# Reading a nanobody interface on a MORN repeat protein

The starting design is a nanobody (VHH) modelled against a MORN repeat variant from Nocardiopsaceae, whose sequence may be one domain of a larger protein. All structures and binding effects described here are computed, and none is measured. Residues are numbered sequentially along each chain, not by an antibody scheme.

Target: MKRVEDTELEYDDYVAFYNGEVYTGEAVELGRNGEVIALTTYERGFEHGPSLEWYPGGQLREEGRVDMSRGAVGVWKTWHKDGTLAAERTFDDHGRMVSDREWDADGNVVKDKEYSPPR

Starting design: QVQLVESGGGSVQAGGSLRLSCAASGYTISDGLMAWFRQAPGKGDERVAVILPRRGVANYADSVKGRFTISQDNAKNTVYLQMNSLKPEDTALYYCASWEGDPRFRDNLNWGQGTQVTVSS

In silico complex, binder last:
């Protein structure tokens, strides 16, 4: 799969272009030390596939998937800087959030909601 | 104030075609992303097509790919959905939406009231 730095892409309202054409591949943001701190996946200009972010220093901050016709899908996770789970948000096959759970850095549940999908 | 007004719905036999329109006011369609959603009886909403009207770039749900075409007329501030080879399963309330922000999430939508499409066997 093609990979470019985010700065090589032109964005028009979240739609990615490379050399004037819709982009298919990965786009990465690099930190100060040249490490990847964000990765976004595109297909024909729209976000589609893995989405990952890291804190500076390399700890995973967020992970999920996007479907270009549905939006966010599956389980999206975030972590605190120390690597403990901070949030788990679950989306159905139509991109609707169906649950949202959050924990503080000590592992205590601070949010635990389930949703009936809106209309 | 964003207003989205859908039209062009109706009843058609399976295999037929319909063209829906979504006229926008209070929002310039070339400023962001537009989509068509549908809600079938007993089901949640499904995003069937999305378009970037400034560039004419579009994507579709697998359930309608090859049969439906989203398009725009930026001068009329209007988005269209051409629906061909209609099936009874396409029966739904169809409505258009625009995003304020990241298209990953449905919470950022402005919605129209919808237009009914009924496809009989």
């Amino acid at each position: 799969m093609k990979r470019v730095e985010d700065t090589e892409l032109e964005y028009d309202d979240y739609v990615a272009f490379y050399n004037g054409e819709v982009y298919t591949g990965e786009a990465v943001e690099l930190g100060r030390n040249g490490e990847v701190i964000a990765l976004t996946t595109y297909e024909r200009g729209f976000e589609h596939g893995p989405s990952l972010e890291w804190y500076p220093g390399g700890q995973l901050r967020e992970e999920g998937r996007v479907d270009m016709s549905r939006g966010a899908v599956g389980v999206w996770k975030t972590w605190h800087k120390d690597g403990t789970l901070a949030a788990e948000r679950t989306f159905d096959d139509h991109g609707r959030m169906v649950s949202d759970r959050e924990w503080d850095a000590d592992g205590n549940v601070v949010k635990d909601k389930e949703y009936s999908p809106p209309r | 104030q964003v207003q989205l007004v859908e039209s062009g719905g109706g009843s058609v036999q399976a295999g037929g075609s319909l063209r829906l329109s979504c006229a926008a006011s209070g929002y310039t369609i070339s400023d962001g992303l537009m989509a068509w959603f549908r809600q079938a009886p007993g089901k949640g909403d499904e995003r069937v097509a999305v378009i970037l009207p400034r560039r004419g770039v579009a994507n579709y749900a697998d359930s309608v790919k090859g049969r439906f075409t989203i398009s725009q007329d930026n001068a009329k501030n209007t988005v269209y959905l051409q629906m061909n080879s209609l099936k009874p399963e396409d029966t739904a309330l169809y409505y258009c939406a625009s995003w304020e922000g990241d298209p990953r999430f449905r919470d950022n939508l402005n919605w129209g009231q919808g237009t009914q499409v009924t496809v009989s066997s």

The binder's CDR2 lies across a patch of the target that is both greasy and acidic. Binder L52 rests against target D12, D13, V15 and F17, while binder R54 and R55 form salt bridges to D12, with R54 also reaching D13. Binder V57 meets target F17 and V22, and binder L33, V50 and N59 gather around target F46.

CDR3 covers a neighboring area. Binder D102 and P103 lean on target Y14, binder R104 pairs with target E47, binder F105 sits against target A72 and F91, and binder R106 lies beside target R96.

Each mutant is made from the incumbent, the best design so far, and compared with it. Edits always refer to binder residues.

## 1. R55Y

Does the R55Y mutant retain, exceed or fall short of the incumbent's predicted binding?

It falls short. In CDR2, R55 forms a salt bridge with target D12 and lies against target F17. The tyrosine mutant cannot be placed reliably on the target, so its contacts are unknown. A broad, rigid ring may fit this spot less well than a flexible chain. The starting design remains the incumbent.

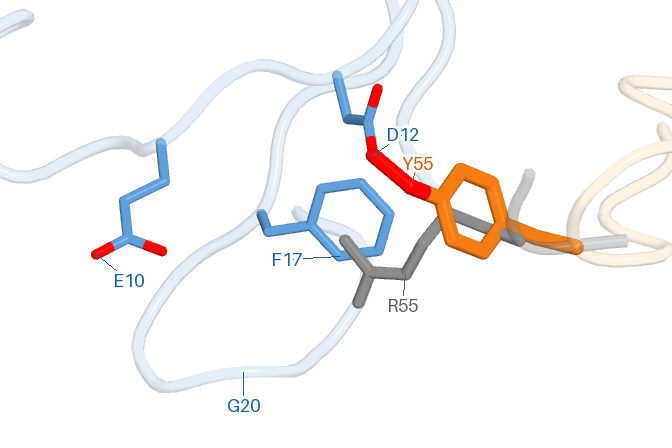
R55Y near target E10, D12, F17 and G20, with the old side chain in gray, the new one in orange and the target's residues in blue. In every panel, a dashed line is a polar contact in that particular model; the text follows the consensus of the predictions, so the two can differ.

## 2. R104K

Would R104K be expected to disrupt binding to the target?

No, it enhances predicted binding. In CDR3, R104 makes a salt bridge to target E47, hydrogen bonds to S51, lies against V66 and W76, and pairs its backbone with that of A72. Lysine gives up the S51 bond, keeps the rest, and adds close contact with target E47 and G71. Binder R106 also gains contact with target H94.

The slimmer side chain probably settles better among these residues while still delivering a positive charge to the glutamate. R104K is carried forward.

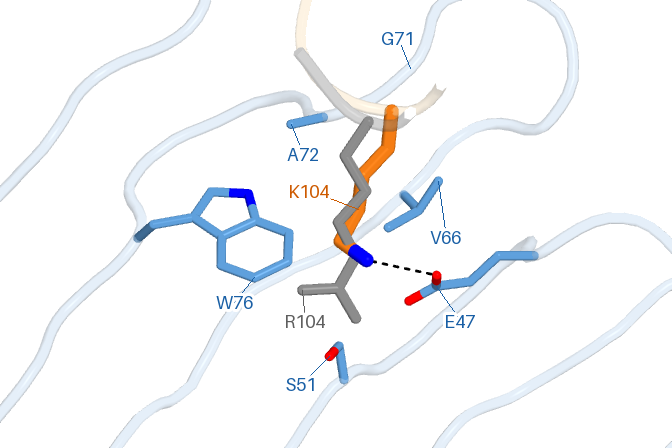
R104K among target E47, S51, V66, G71, A72 and W76.

## 3. L33I + R55L + F105H + R106L

What is L33I + R55L + F105H + R106L likely to do to binding?

It is likely to diminish it greatly. In the incumbent, L33 of CDR1 grazes target D13, V15 and F46, and R55 pairs with target E10 and D12. F105 rests on target A72 and F91, and R106 runs along target H94, G95 and R96.

No dependable binding position emerges for the mutant. A polar histidine may be a poor substitute for phenylalanine on a nonpolar patch, but no edit can be singled out. All are dropped.

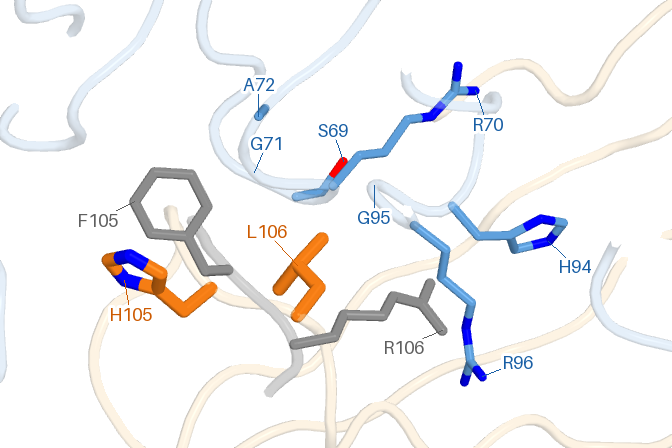
R106L and F105H, with target S69, R70, G71, A72, H94, G95 and R96.

## 4. L52I + R55F + K104F + R106T

Does L52I + R55F + K104F + R106T weaken or strengthen predicted binding?

It weakens it severely. The edits replace L52 on the target's V15 and F17 patch, R55 beside target D12, K104 beside target E47, and R106 beside target H94. The mutant's placement is too uncertain to show new contacts. Phenylalanine cannot form the salt bridges made by R55 or K104, though the loss belongs to the group as a whole. The incumbent stands.

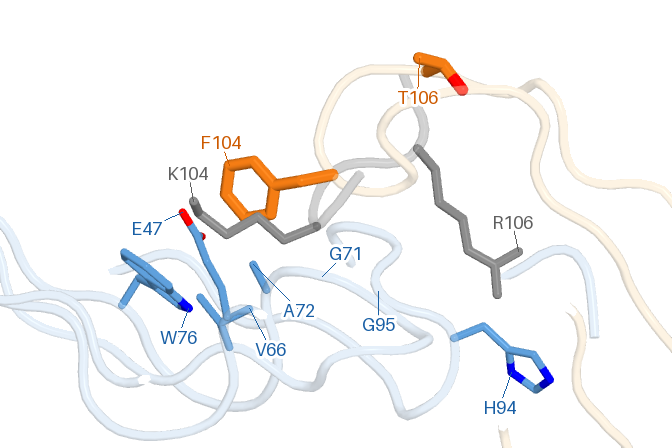
K104F and R106T, with target E47, V66, G71, A72, W76, H94 and G95.

## 5. R106N

Will R106N match, exceed or fall short of the incumbent in modelled binding?

It exceeds it. R106 hydrogen bonds to the backbone of target H94, but it also holds a positive charge close to target R96. Asparagine keeps the H94 bond and the contact with G95. It adds a hydrogen bond to the backbone of target R70 and a backbone-to-backbone bond with G95.

Relief from charge repulsion is a plausible reason for the gain, and the new bonds may help. The incumbent now carries R104K + R106N.

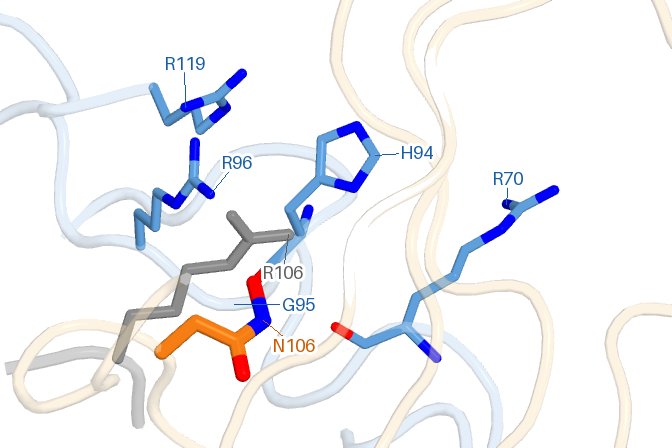
R106N near target R70, H94, G95, R96 and R119.

## 6. R54F

Would R54F disrupt binding in the model?

No, predicted binding looks undisturbed. In CDR2, R54 forms salt bridges with target D12 and D13, whereas phenylalanine only brushes D12. Elsewhere, binder L33 gains contact with target V15.

These salt bridges seem to contribute little overall, perhaps because charges near water are almost as well satisfied without a partner. With no clear gain, the edit is not kept.

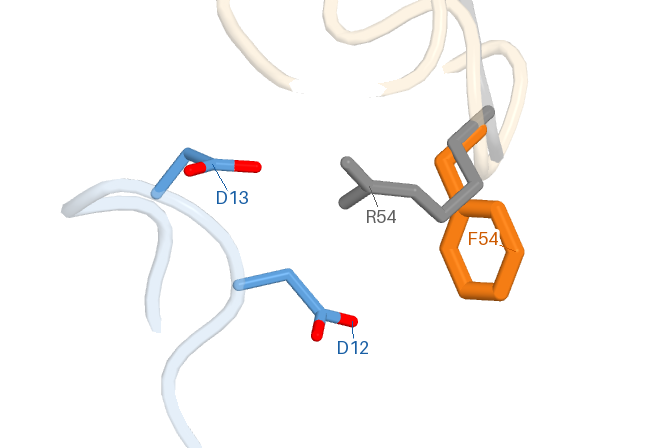
R54F beside target D12 and D13.

## 7. L52F

What is L52F likely to do to binding?

It is likely to diminish it sharply. L52 nestles against target D12, V15 and F17. Phenylalanine keeps V15 but trades D12 and F17 for D13 and F46. Binder V57 also loses its hold on target F17 and V22.

Binder L33 and P53 pick up contact with target D13, which evidently does not compensate. The larger ring appears to shift CDR2 off its hydrophobic seat. Leucine stays.

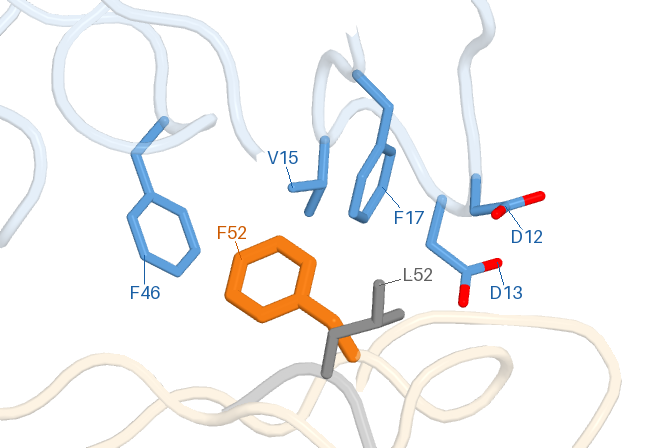
L52F among target D12, D13, V15, F17 and F46.

## 8. R54D + R55P + D102N + K104Q

Is R54D + R55P + D102N + K104Q expected to weaken or strengthen binding?

It is expected to weaken it by a wide margin. In the incumbent, R54 and R55 pair with target D12, D102 touches target Y14, and K104 pairs with target E47. The mutant finds no well-defined position on the target.

Aspartate at 54 would face the target's own acids, proline could strain CDR2, and glutamine cannot replace lysine's salt bridge. D102N would remove a like charge near target E47, but its separate effect is hidden. None of these edits is retained.

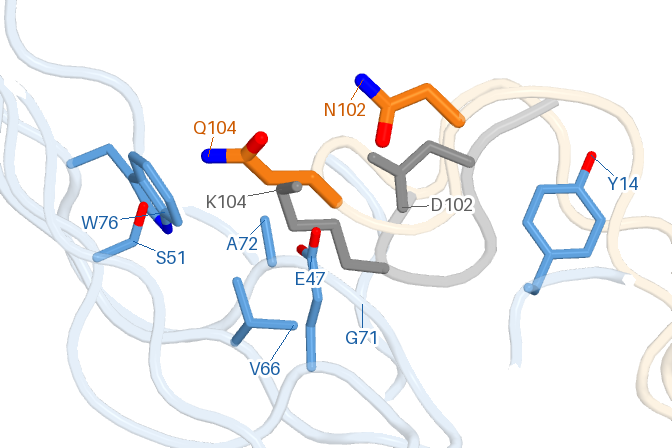
K104Q and D102N, with target Y14, E47, S51, V66, G71, A72 and W76.

## 9. L33I

Does L33I retain, exceed or fall short of the incumbent's computed binding?

It falls short. L33 only skims target D13, V15 and F46, and isoleucine makes firmer contact with V15 and F46. However, binder V57 loses its contact with F46, while a like-charge pairing between binder K65 and target R44 disappears.

These mixed changes do not clearly explain the decline. Closer contact at one residue need not improve the interface as a whole, and L33 is kept.

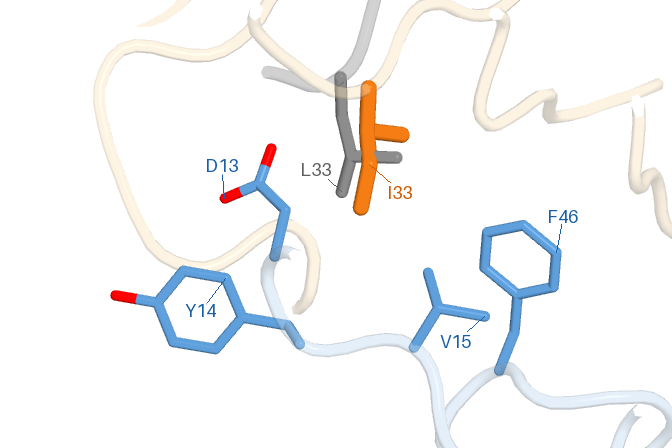
L33I near target D13, Y14, V15 and F46.

## 10. R55S

Would R55S be predicted to disrupt binding?

No, modelled binding holds about steady. Serine gives up the salt bridge from R55 to target D12 and has only a glancing contact with F17. In the framework, binder E46 gains a backbone hydrogen bond to target H94.

This salt bridge therefore looks dispensable, which suggests that the trouble with R55Y lies more in the ring than in the lost charge. The incumbent keeps R55.

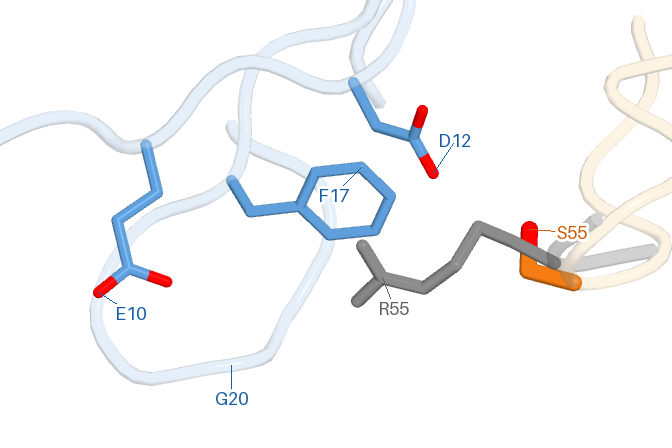
R55S near target E10, D12, F17 and G20.

## 11. R54Q + R55N + N59R + G101L

What is R54Q + R55N + N59R + G101L likely to do to binding?

It is likely to reduce it drastically. R54 and R55 supply CDR2's salt bridges to target D12, N59 lies against target F46 and M68, and G101 just reaches target Y14. The model cannot settle on a placement for the mutant.

Losing both arginines together may cost more than losing either. A long arginine at 59 could also crowd the interface, and leucine at 101 could restrict CDR3. These possibilities remain unresolved, and the set is discarded.

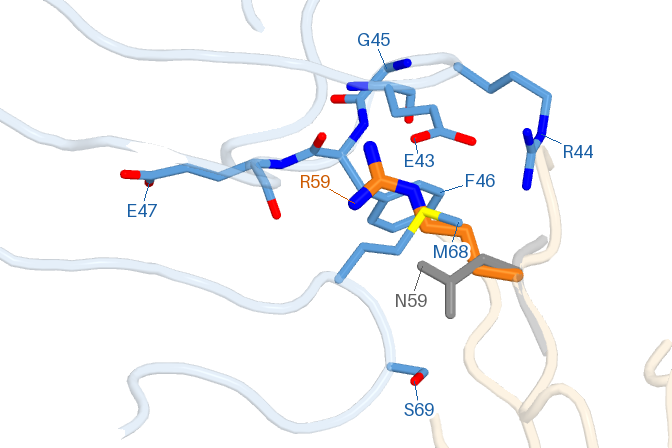
N59R, with the mutant laid onto the earlier design's pose, near target R44, F46, E47, M68 and S69.

## 12. L52I

Does L52I weaken or strengthen binding in the prediction?

It weakens it greatly. Leucine reaches target D12, V15 and F17, while isoleucine holds only V15. Binder V57 also loses contact with target F46.

The two side chains are equally large, but isoleucine branches closer to the backbone. Together with L52F, this suggests that the site needs leucine's particular shape, and that being hydrophobic is not enough. The incumbent is unchanged.

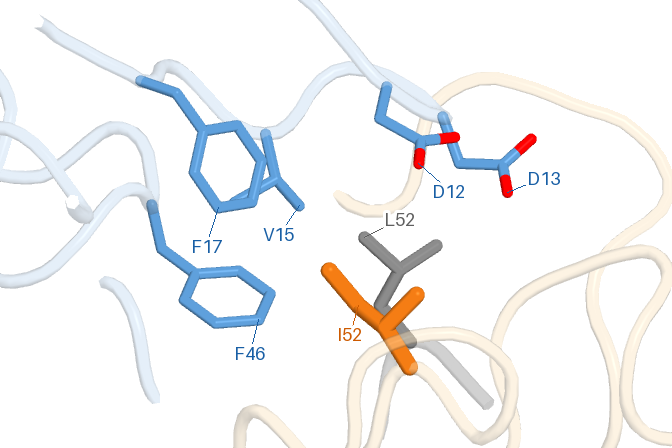
L52I among target D12, D13, V15, F17 and F46.

## 13. L33R + L52F + R54D + K104V

Will L33R + L52F + R54D + K104V match, exceed or fall short of the incumbent's predicted binding?

It falls far short. L33 and L52 normally border target V15, R54 pairs with target D12 and D13, and K104 pairs with target E47. No trustworthy complex is obtained for the mutant.

L52F is heavily penalized alone and could account for this result. The acid at 54 and the short, uncharged valine at 104 may add to the loss, but neither they nor L33R can be judged separately. Nothing is carried forward.

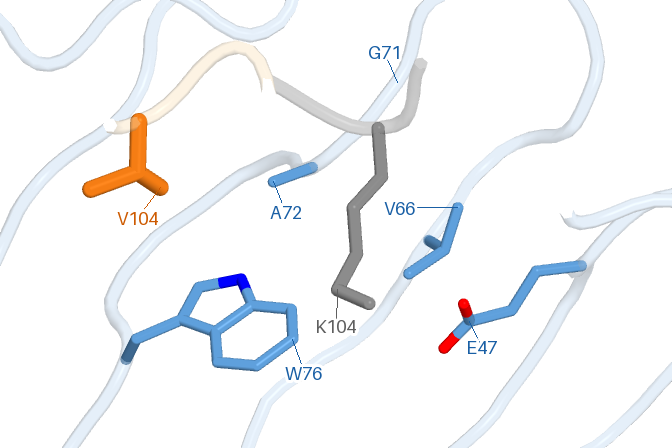
K104V, with the mutant laid onto the earlier design's pose, among target E47, V66, G71, A72 and W76.

## 14. D102W

Would D102W be expected to disrupt binding?

Yes, predicted binding is badly disrupted. In CDR3, D102 rests against target Y14 and places a negative charge near target E47. Tryptophan keeps the Y14 contact and removes that repulsion, and binder R47 gains a hydrogen bond to the backbone of target S69.

The contacts do not account for the loss. One possibility is that the small aspartate supports a loop shape that tryptophan cannot. D102 stays.

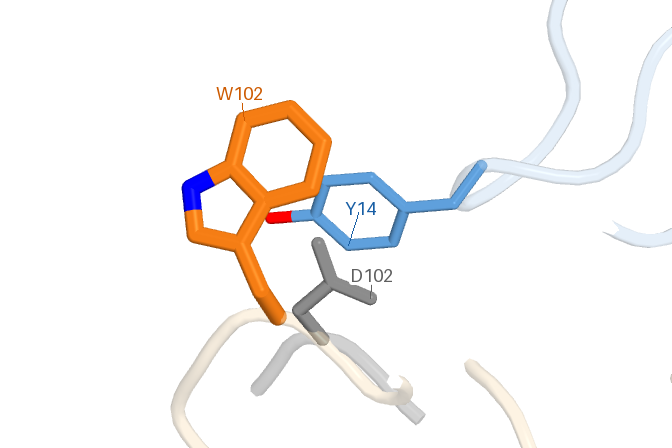
D102W beside target Y14.

## 15. L52N + R54K + R55L + N106Y

What is L52N + R54K + R55L + N106Y likely to do to binding?

It is likely to diminish it steeply. The edits replace L52, R54 and R55 around target D12 and F17, along with N106, which bonds to the target backbone at R70, H94 and G95. The mutant's position on the target is left unresolved.

Given the sensitivity of position 52, a polar asparagine there is a reasonable suspect, although it is not tested alone. The incumbent stands.

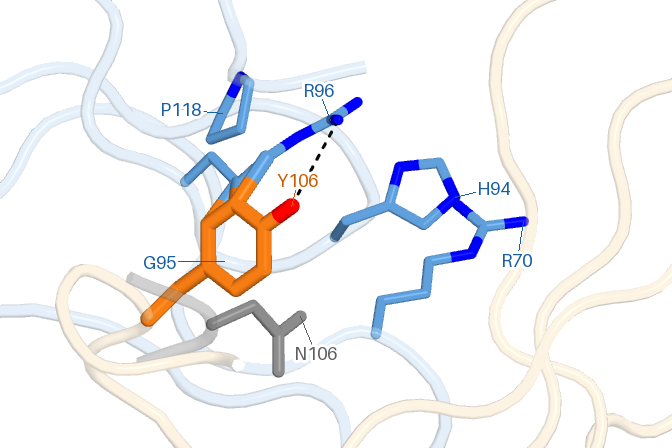
N106Y near target R70, H94, G95, R96 and P118.

## 16. G32K + R54K + N106L + L109V

Does G32K + R54K + N106L + L109V weaken or strengthen modelled binding?

It strengthens it. In CDR1, K32 only grazes target D13, as glycine does. K54 keeps the salt bridge to target D12 but loses the one to D13. L106 exchanges asparagine's hydrogen bonds for contact with target G95 and R96, and position 109 has no steady target contact before or after.

Nearby, binder L33 gains a backbone hydrogen bond to target D13 and contact with V15, while binder R47 loses a bond to the backbone of target M68. Leucine may suit the nonpolar stem of target R96 without repelling its charge, but the credit cannot be divided. All four edits are carried forward.

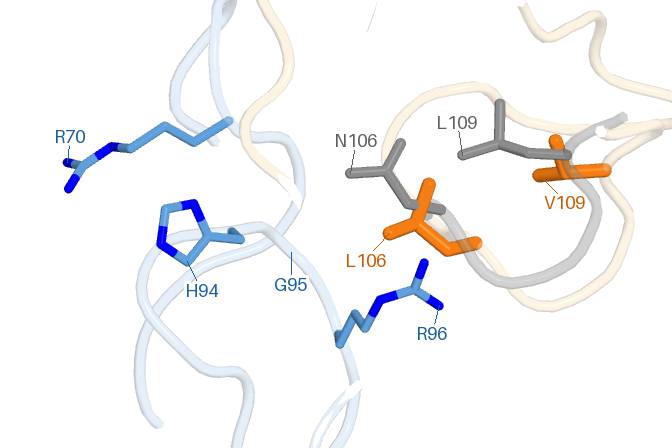
N106L and L109V, with target R70, H94, G95 and R96.

## What the predictions favor

The best design overall differs from the start by G32K + R54K + R104K + R106L + L109V. Its predicted binding is far better than the starting design's, and its interface is modelled with confidence.

Final design: QVQLVESGGGSVQAGGSLRLSCAASGYTISDKLMAWFRQAPGKGDERVAVILPKRGVANYADSVKGRFTISQDNAKNTVYLQMNSLKPEDTALYYCASWEGDPKFLDNVNWGQGTQVTVSS

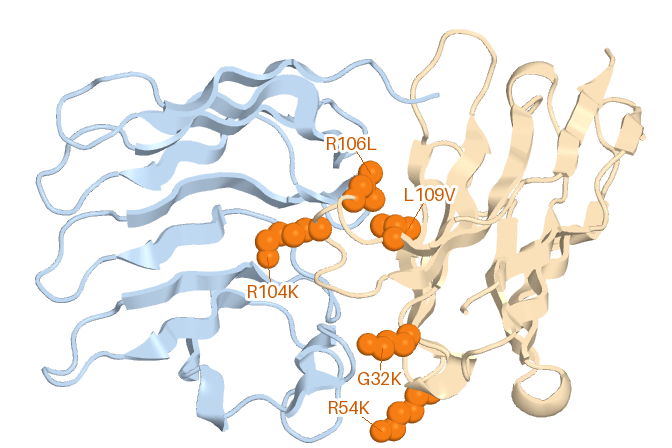
The whole final complex, with the target in pale blue, the binder in pale orange and the side chains that differ from the start as orange spheres.

In CDR2, the predictions favor leucine at 52, fitted against target D12, V15 and F17. They also favor leucine over isoleucine at 33 in CDR1. Binder positions 54 and 55 are more forgiving, since either can lose its positive charge alone with little change.

In CDR3, lysine is favored at 104, where it combines a salt bridge to target E47 with a close fit against V66, G71 and W76. At 106, beside target R96, the better designs carry an uncharged residue, either asparagine or leucine.

Binder V57, N59, P103 and F105 complete the contact with target F17, F46, Y14 and F91, and framework Q39, D45 and E46 reach target R119, R96 and H94. None of these binder residues is edited alone, so their ideal side chains remain open.

The predictions argue against phenylalanine or isoleucine at 52, tyrosine at 55, tryptophan at 102 and arginine facing target R96. Overall, they favor side chains that fit the target's hydrophobic patches closely, with a positive charge placed at its E47.